# Designing a minibinder against a DUF4286 protein

The target was a DUF4286 domain-containing protein from an Acidobacteriota bacterium: MLVYEVTVCLQYADEEAFRGFMTEAHIPDIVATGCFDQVSFQRLGEKHFRTQYQALHQEDLDRYLTQHAPQFREDFLKHFPGETEVERQVWTIEQSWS

The starting design was a three-helix minibinder of 71 residues: NNSSYRRRNGEYTIEQLIRMIMSLIRNIMRRAEKRQQEQDPERRRQSLATDADDIELLMAFMIELRELLQQ

Co-folded model of the target and the binder:
Amino acid sequence: MLVYEVTVCLQYADEEAFRGFMTEAHIPDIVATGCFDQVSFQRLGEKHFRTQYQALHQEDLDRYLTQHAPQFREDFLKHFPGETEVERQVWTIEQSWS
Amino acid sequence: NNSSYRRRNGEYTIEQLIRMIMSLIRNIMRRAEKRQQEQDPERRRQSLATDADDIELLMAFMIELRELLQQ
């Protein structure tokens, strides 16, 4: 089980416009790819956001990264050119408790 | 792997392409600065993989920009 994590720091972008785009269009469209079984969108103070996309298997993440991610990265950049700092990480889930 | 990547046709203006290219460059440079202090090999590999993603898109936009400038 893996987590694909994207962290976004806003520089000049409108925070409300960003939140609206992410929650109403971008993240729902990514969820619709069927590559992830859980997704969370989180905030750390002002203008600092994180989305974590959980994939059950490496194959699901690989499918997202090869078939979908380039188009979503381009769409994001079109909406927020030069207005964000973006980091991406992949976490391996070692263990989960419930 | 870039073989599965598909882009929409070139509906961007020269200004939009330049803005997107500059954004990718800034993020690559910032990430490289942070990486200078990163000692964990796995974090370094993932940082470089993120650069590779950005470079792929940057190269595609540069090709599109060149084509527009030649019209």

The site spanned a target helix bearing Arg73, Glu74, Leu77 and Lys78, a loop from Phe80 to Glu83, and a strand from Thr84 to Val90. Every structure and outcome here was computed, and nothing was measured. Each variant was built on the running best and compared with it. Substituted residues always belong to the binder.

## 1. Arg19 to Phe, Leu57 to Trp

Arg19 lay against the target's Pro81, and Leu57 against its Arg73 and Glu74. The pair was predicted to be strongly deleterious and was dropped. No reliable complex emerged, perhaps because aromatic rings fitted poorly where more flexible chains had been.

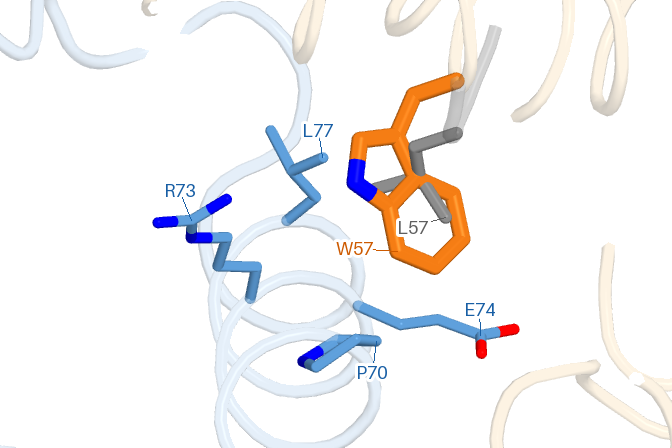
Leu57 to Trp near Pro70, Arg73, Glu74 and Leu77, with the old side chain gray, the new one orange and target residues blue. These views use one predicted model apiece and draw its polar contacts as dashes; some don't hold up in repeat predictions, and the text doesn't count them.

## 2. Arg6 to Gln, Arg31 to Lys

Arg6 grazed the target's Gln71, while Arg31 hydrogen-bonded to the Val86 backbone and leaned on Glu87. The predicted effect was negative, so neither was kept. The binder's placement became uncertain. Lysine preserves charge but may not reproduce arginine's hydrogen bonding.

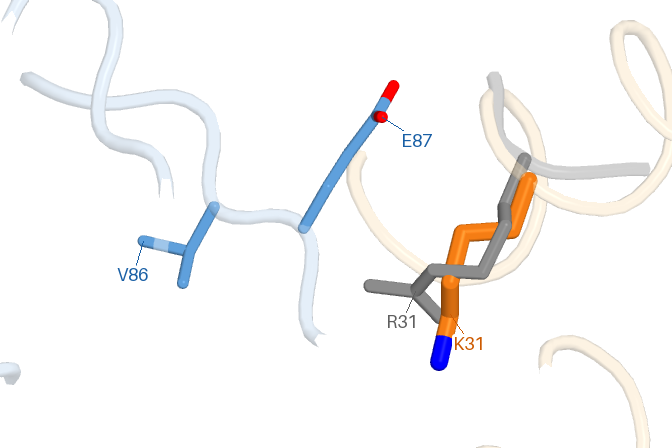
Arg31 to Lys beside the target's Val86 and Glu87.

## 3. Tyr5 to Arg, Gln39 to Gly

Tyr5 touched the target's Pro70 and hydrogen-bonded to Glu74; Gln39, in a loop, had no stable partner. This variant was predicted to bind more tightly and became the running best. Neither new residue held a target contact, so the interface offered no explanation, though Tyr5 was evidently dispensable.

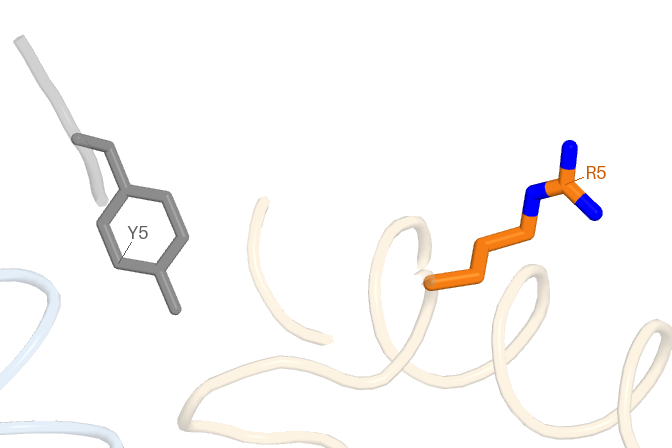
Tyr5 to Arg, with the old binder laid onto the new pose and no target residue close enough to draw.

## 4. Leu24 to Phe, Arg30 to His

In helix 2, Leu24 met the target's Leu77 and Arg30 rested on Glu85. The calculation strongly disfavored the pair, which was discarded. It found no dependable binding mode. Phenylalanine may have crowded Leu77, or the shorter, mostly neutral histidine may have suited the acidic strand poorly.

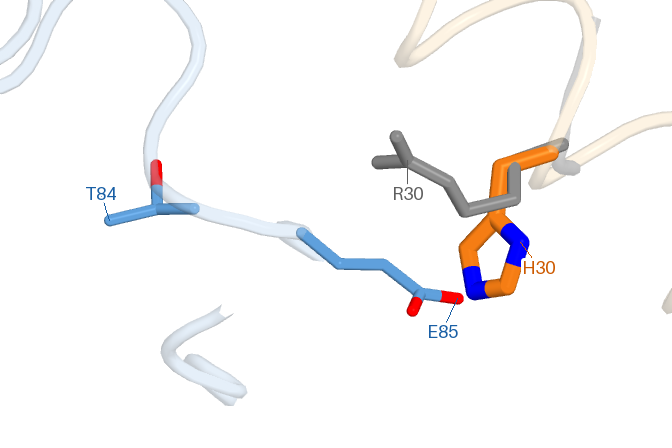
Arg30 to His near the target's Thr84 and Glu85, with the variant laid onto the earlier pose.

## 5. Gln37 to Arg, Ala49 to Gln

Neither original residue had a lasting target contact. The substitutions were predicted to be neutral, and the running best stood. Both new side chains also lacked partners, and although binder Arg8 gained a salt bridge to the target's Glu74, no net benefit followed.

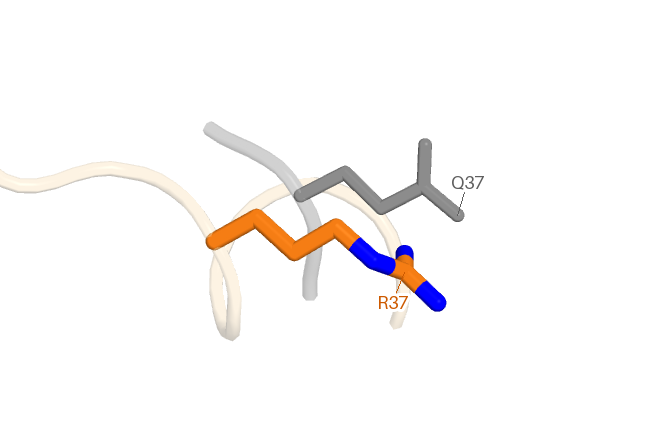
Gln37 to Arg, with no target residue close enough to draw.

## 6. Glu11 to Leu, Phe61 to Leu

Glu11 sat in a loop without a target partner, whereas Phe61 pressed against the target's Glu74 and Leu77. The change was predicted to be beneficial, and both were carried forward. Leu11 made no steady contact and Leu61 only brushed Leu77. Binder Met20 now reached Lys78, while Leu57 left Arg73. Removing the ring may have let the helices settle differently, but neither substitution was tested alone.

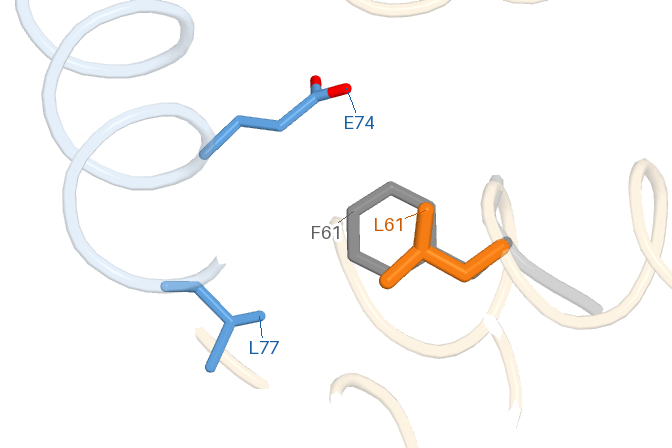
Phe61 to Leu beside the target's Glu74 and Leu77.

## 7. Asn27 to Ile, Arg30 to Leu, Leu61 to Val

Asn27 hydrogen-bonded to the target backbone at Thr84 and Val86, Arg30 formed a salt bridge with Glu85, and Leu61 skimmed Leu77. The trio was predicted to be very harmful and was rejected. Its docking was unresolved, plausibly because hydrocarbon side chains cannot satisfy a strand's polar groups.

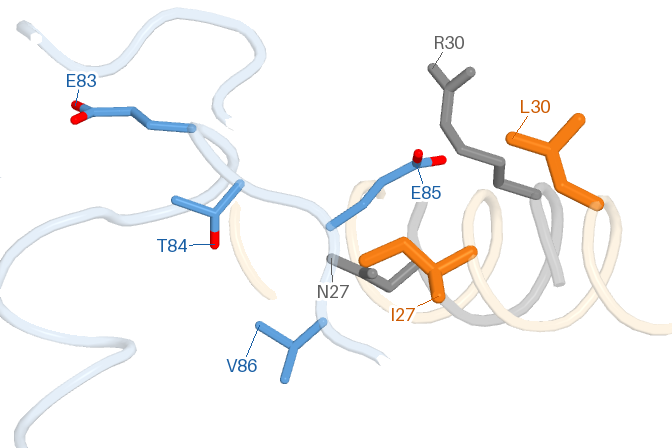
Asn27 to Ile and Arg30 to Leu along target residues Glu83 to Val86.

## 8. Arg26 to Trp, Asn27 to His

Arg26 lay against the target's Glu83, next to Asn27 and its backbone bonds. Much weaker binding was predicted, and the variant was set aside. Trp26 rested on Glu85, and His27 kept the bond to Thr84 but not Val86. Binder Arg43 gained a hydrogen bond to Gln89, but Thr50 lost its bond to the Arg88 backbone, and Arg31 left Glu87 and sat near the like-charged Arg88. The larger rings probably disturbed the fit along the strand.

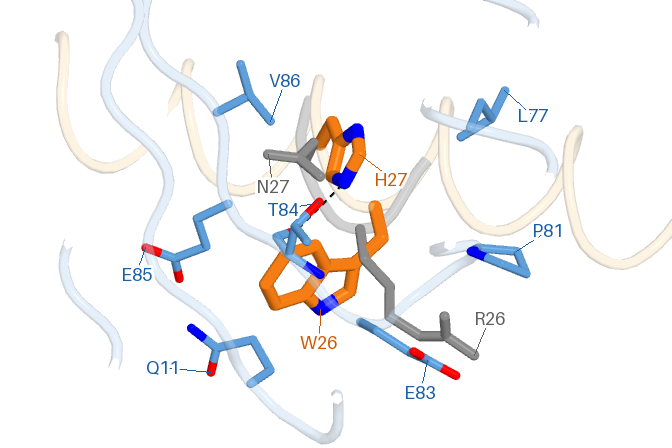
Asn27 to His and Arg26 to Trp near the target's Glu83, Thr84, Glu85 and Val86.

## 9. Tyr12 to Arg, Leu57 to Phe

Tyr12 hydrogen-bonded to the target's Glu74 and covered both it and Lys78; Leu57 also touched Glu74. The predicted effect was strongly negative, so the running best stayed. No trustworthy arrangement was found. Arginine might have been repelled by Lys78, and a ring at 57 may again have fitted badly.

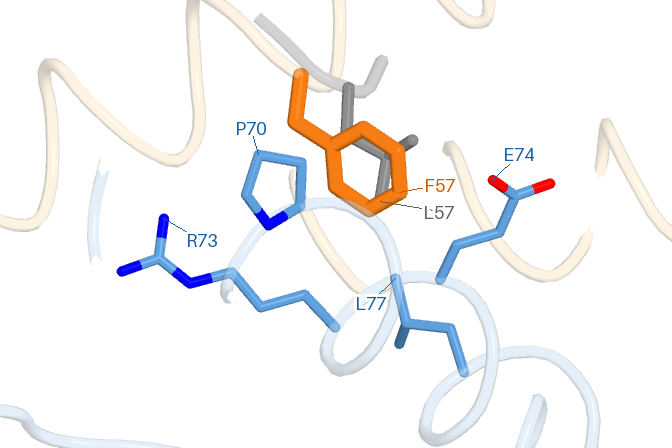
Leu57 to Phe near the target's Pro70, Arg73, Glu74 and Leu77.

## 10. Glu33 to Arg, Leu58 to Ala

Neither Glu33 in helix 2 nor Leu58 in helix 3 engaged the target. The calculation favored this pair, making it the running best. The replacements made no lasting contacts either. Added positive charge might suit the acidic site, but that is conjecture.

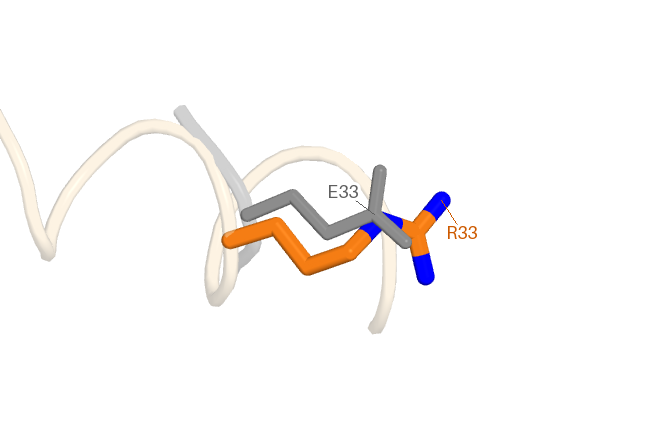
Glu33 to Arg, with no target residue near enough to show.

## 11. Met20 to Ala, Arg31 to Leu, Asp53 to Phe

Met20 lay across the target's Leu77 and Lys78, Arg31 bonded to the Val86 backbone, and Asp53 formed a salt bridge with Arg73. Predicted to be highly deleterious, this variant went no further. The model could not place it reliably, likely because hydrophobic contact, hydrogen bonding and charge pairing were sacrificed together.

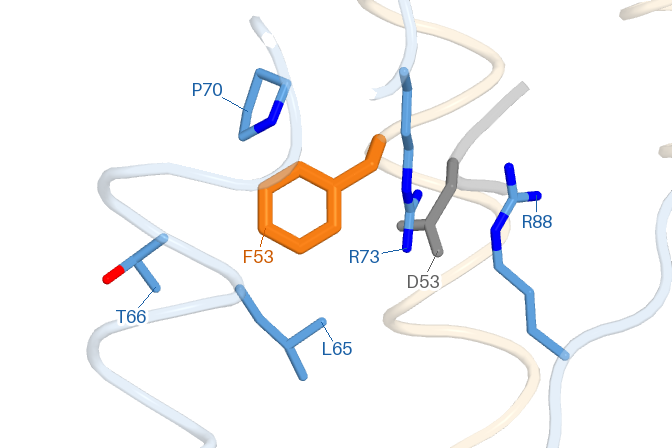
Asp53 to Phe near the target's Pro70, Arg73 and Arg88.

## 12. Pro41 to Glu, Arg43 to Val, Ala49 to Gln

These helix 3 residues had no persistent target contacts. Together the substitutions were predicted to be helpful, and all entered the running best. Only Val43 reached the target, lightly touching Gln89, which hardly explains the gain. Gln49 had also appeared in the neutral variant 5, hinting that the other changes mattered more.

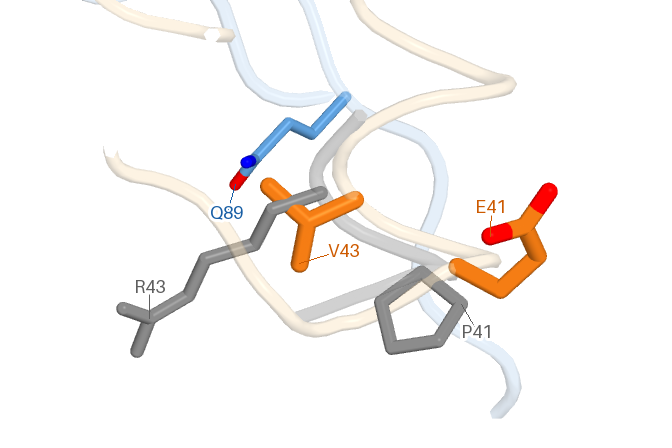
Arg43 to Val and Pro41 to Glu, with the target's Gln89.

## 13. Met20 to Val, Asp53 to Gln

Met20 still contacted the target's Leu77 and Lys78, and Asp53 still paired with Arg73. This variant was predicted to bind far more weakly and was abandoned. It had no well-defined pose. As in variant 11, a shorter residue at 20 and lost charge at 53 were both plausible causes.

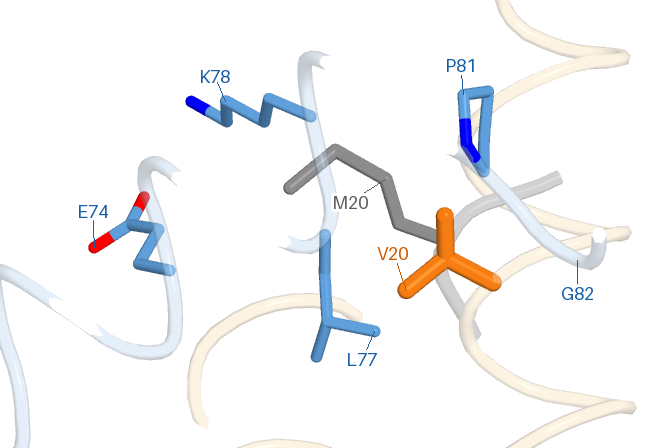
Met20 to Val near the target's Leu77, Lys78 and Pro81.

## 14. Arg26 to Met, Lys34 to Thr

Arg26 now just brushed the target's Gly82, and Lys34 made a salt bridge with Glu87. The pair was disfavored by the calculation and not retained. Neither replacement held onto the target, and binder Thr50 lost its bond to the Arg88 backbone. Removing positive charges beside an acidic strand probably loosened the fit.

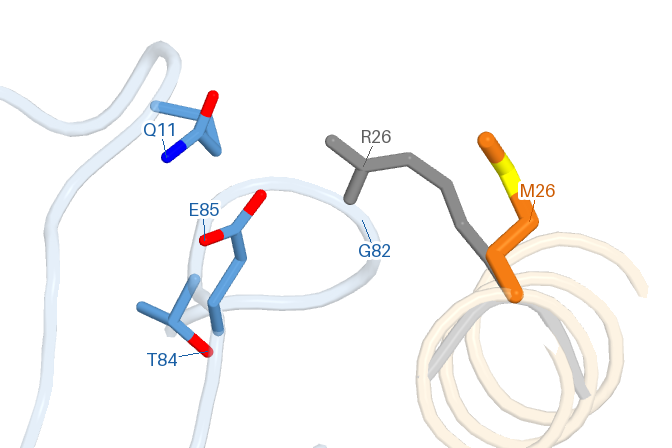
Arg26 to Met near the target's Gly82, Thr84 and Glu85.

## 15. Asp54 to Phe, Leu57 to Ile

Asp54 formed a salt bridge with the target's Arg88, and Leu57 rested on Glu74. A large negative effect was predicted, and both were left behind. The binder adopted a different pose, with Phe54 against Ala69, Pro70 and Arg73, and Ile57 against Leu65. The lost salt bridge may have helped fix its orientation.

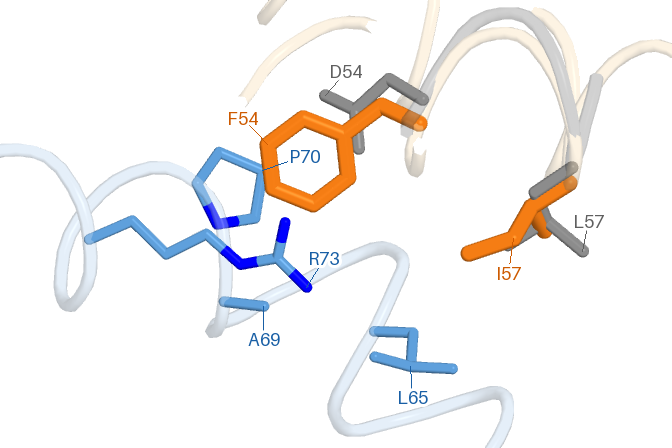
Asp54 to Phe and Leu57 to Ile near the target's Leu65, Ala69, Pro70 and Arg73, with the old binder laid onto the new pose.

## 16. Tyr12 to Ser, Arg31 to Ala, Val43 to Thr

Tyr12 engaged the target's Glu74 and Lys78, Arg31 its Val86 and Glu87, and Val43 grazed Gln89. The combination was predicted to be severely harmful and was not adopted. No convincing complex formed, presumably because serine and alanine were too short to replace the lost contacts.

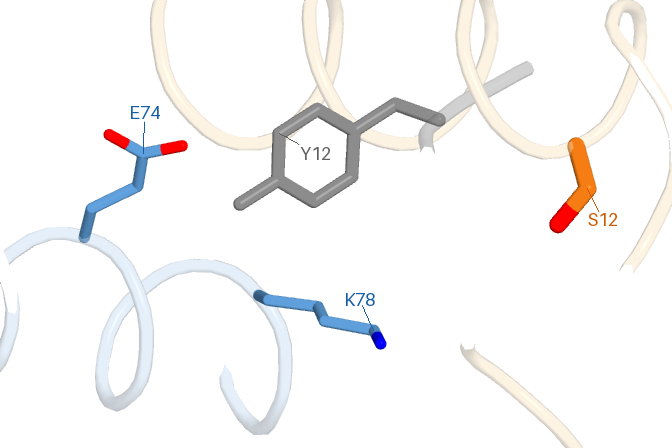
Tyr12 to Ser near the target's Glu74 and Lys78, with the variant laid onto the earlier pose.

## What this target wants

The overall best was variant 12, which also carried the substitutions of variants 3, 6 and 10: NNSSRRRRNGLYTIEQLIRMIMSLIRNIMRRARKRQQEGDEEVRRQSLQTDADDIELAMALMIELRELLQQ

It was predicted to bind far more tightly than the starting design, with a confidently modelled interface.

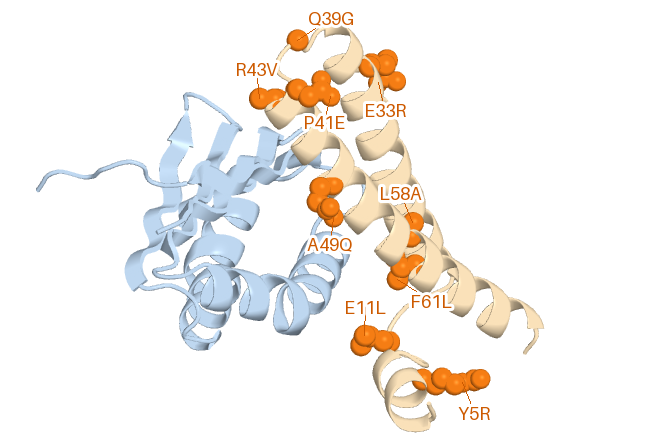
The final complex, with the target pale blue, the binder pale orange and side chains differing from the start as orange spheres.

Along the target's strand, the predictions favor polar side chains that meet its backbone: Asn27 at Thr84 and Val86, Arg30 and Arg31 at Val86, Thr50 at Arg88, and Gln46 at Val90. They also favor complementary charges, with the binder's Arg30 and Lys34 facing Glu87, Asp53 facing Arg73, and Asp54 facing Arg88.

On the target's helix, they favor the binder's Met20 and Leu24 against Leu77, Tyr12 across Glu74 and Lys78, and Leu57 beside Glu74, which also paired with Arg8. Binder Arg19 and Ser23 met the loop at Pro81 and Gly82.

The calculations argue against making the polar anchors hydrophobic, shortening Tyr12, Met20 or Arg31, or adding rings at 24, 27 or 57. The predicted gains came from peripheral positions, including the replacement of Tyr5 and Phe61. Because substitutions always came in groups, each single-position preference remains an inference.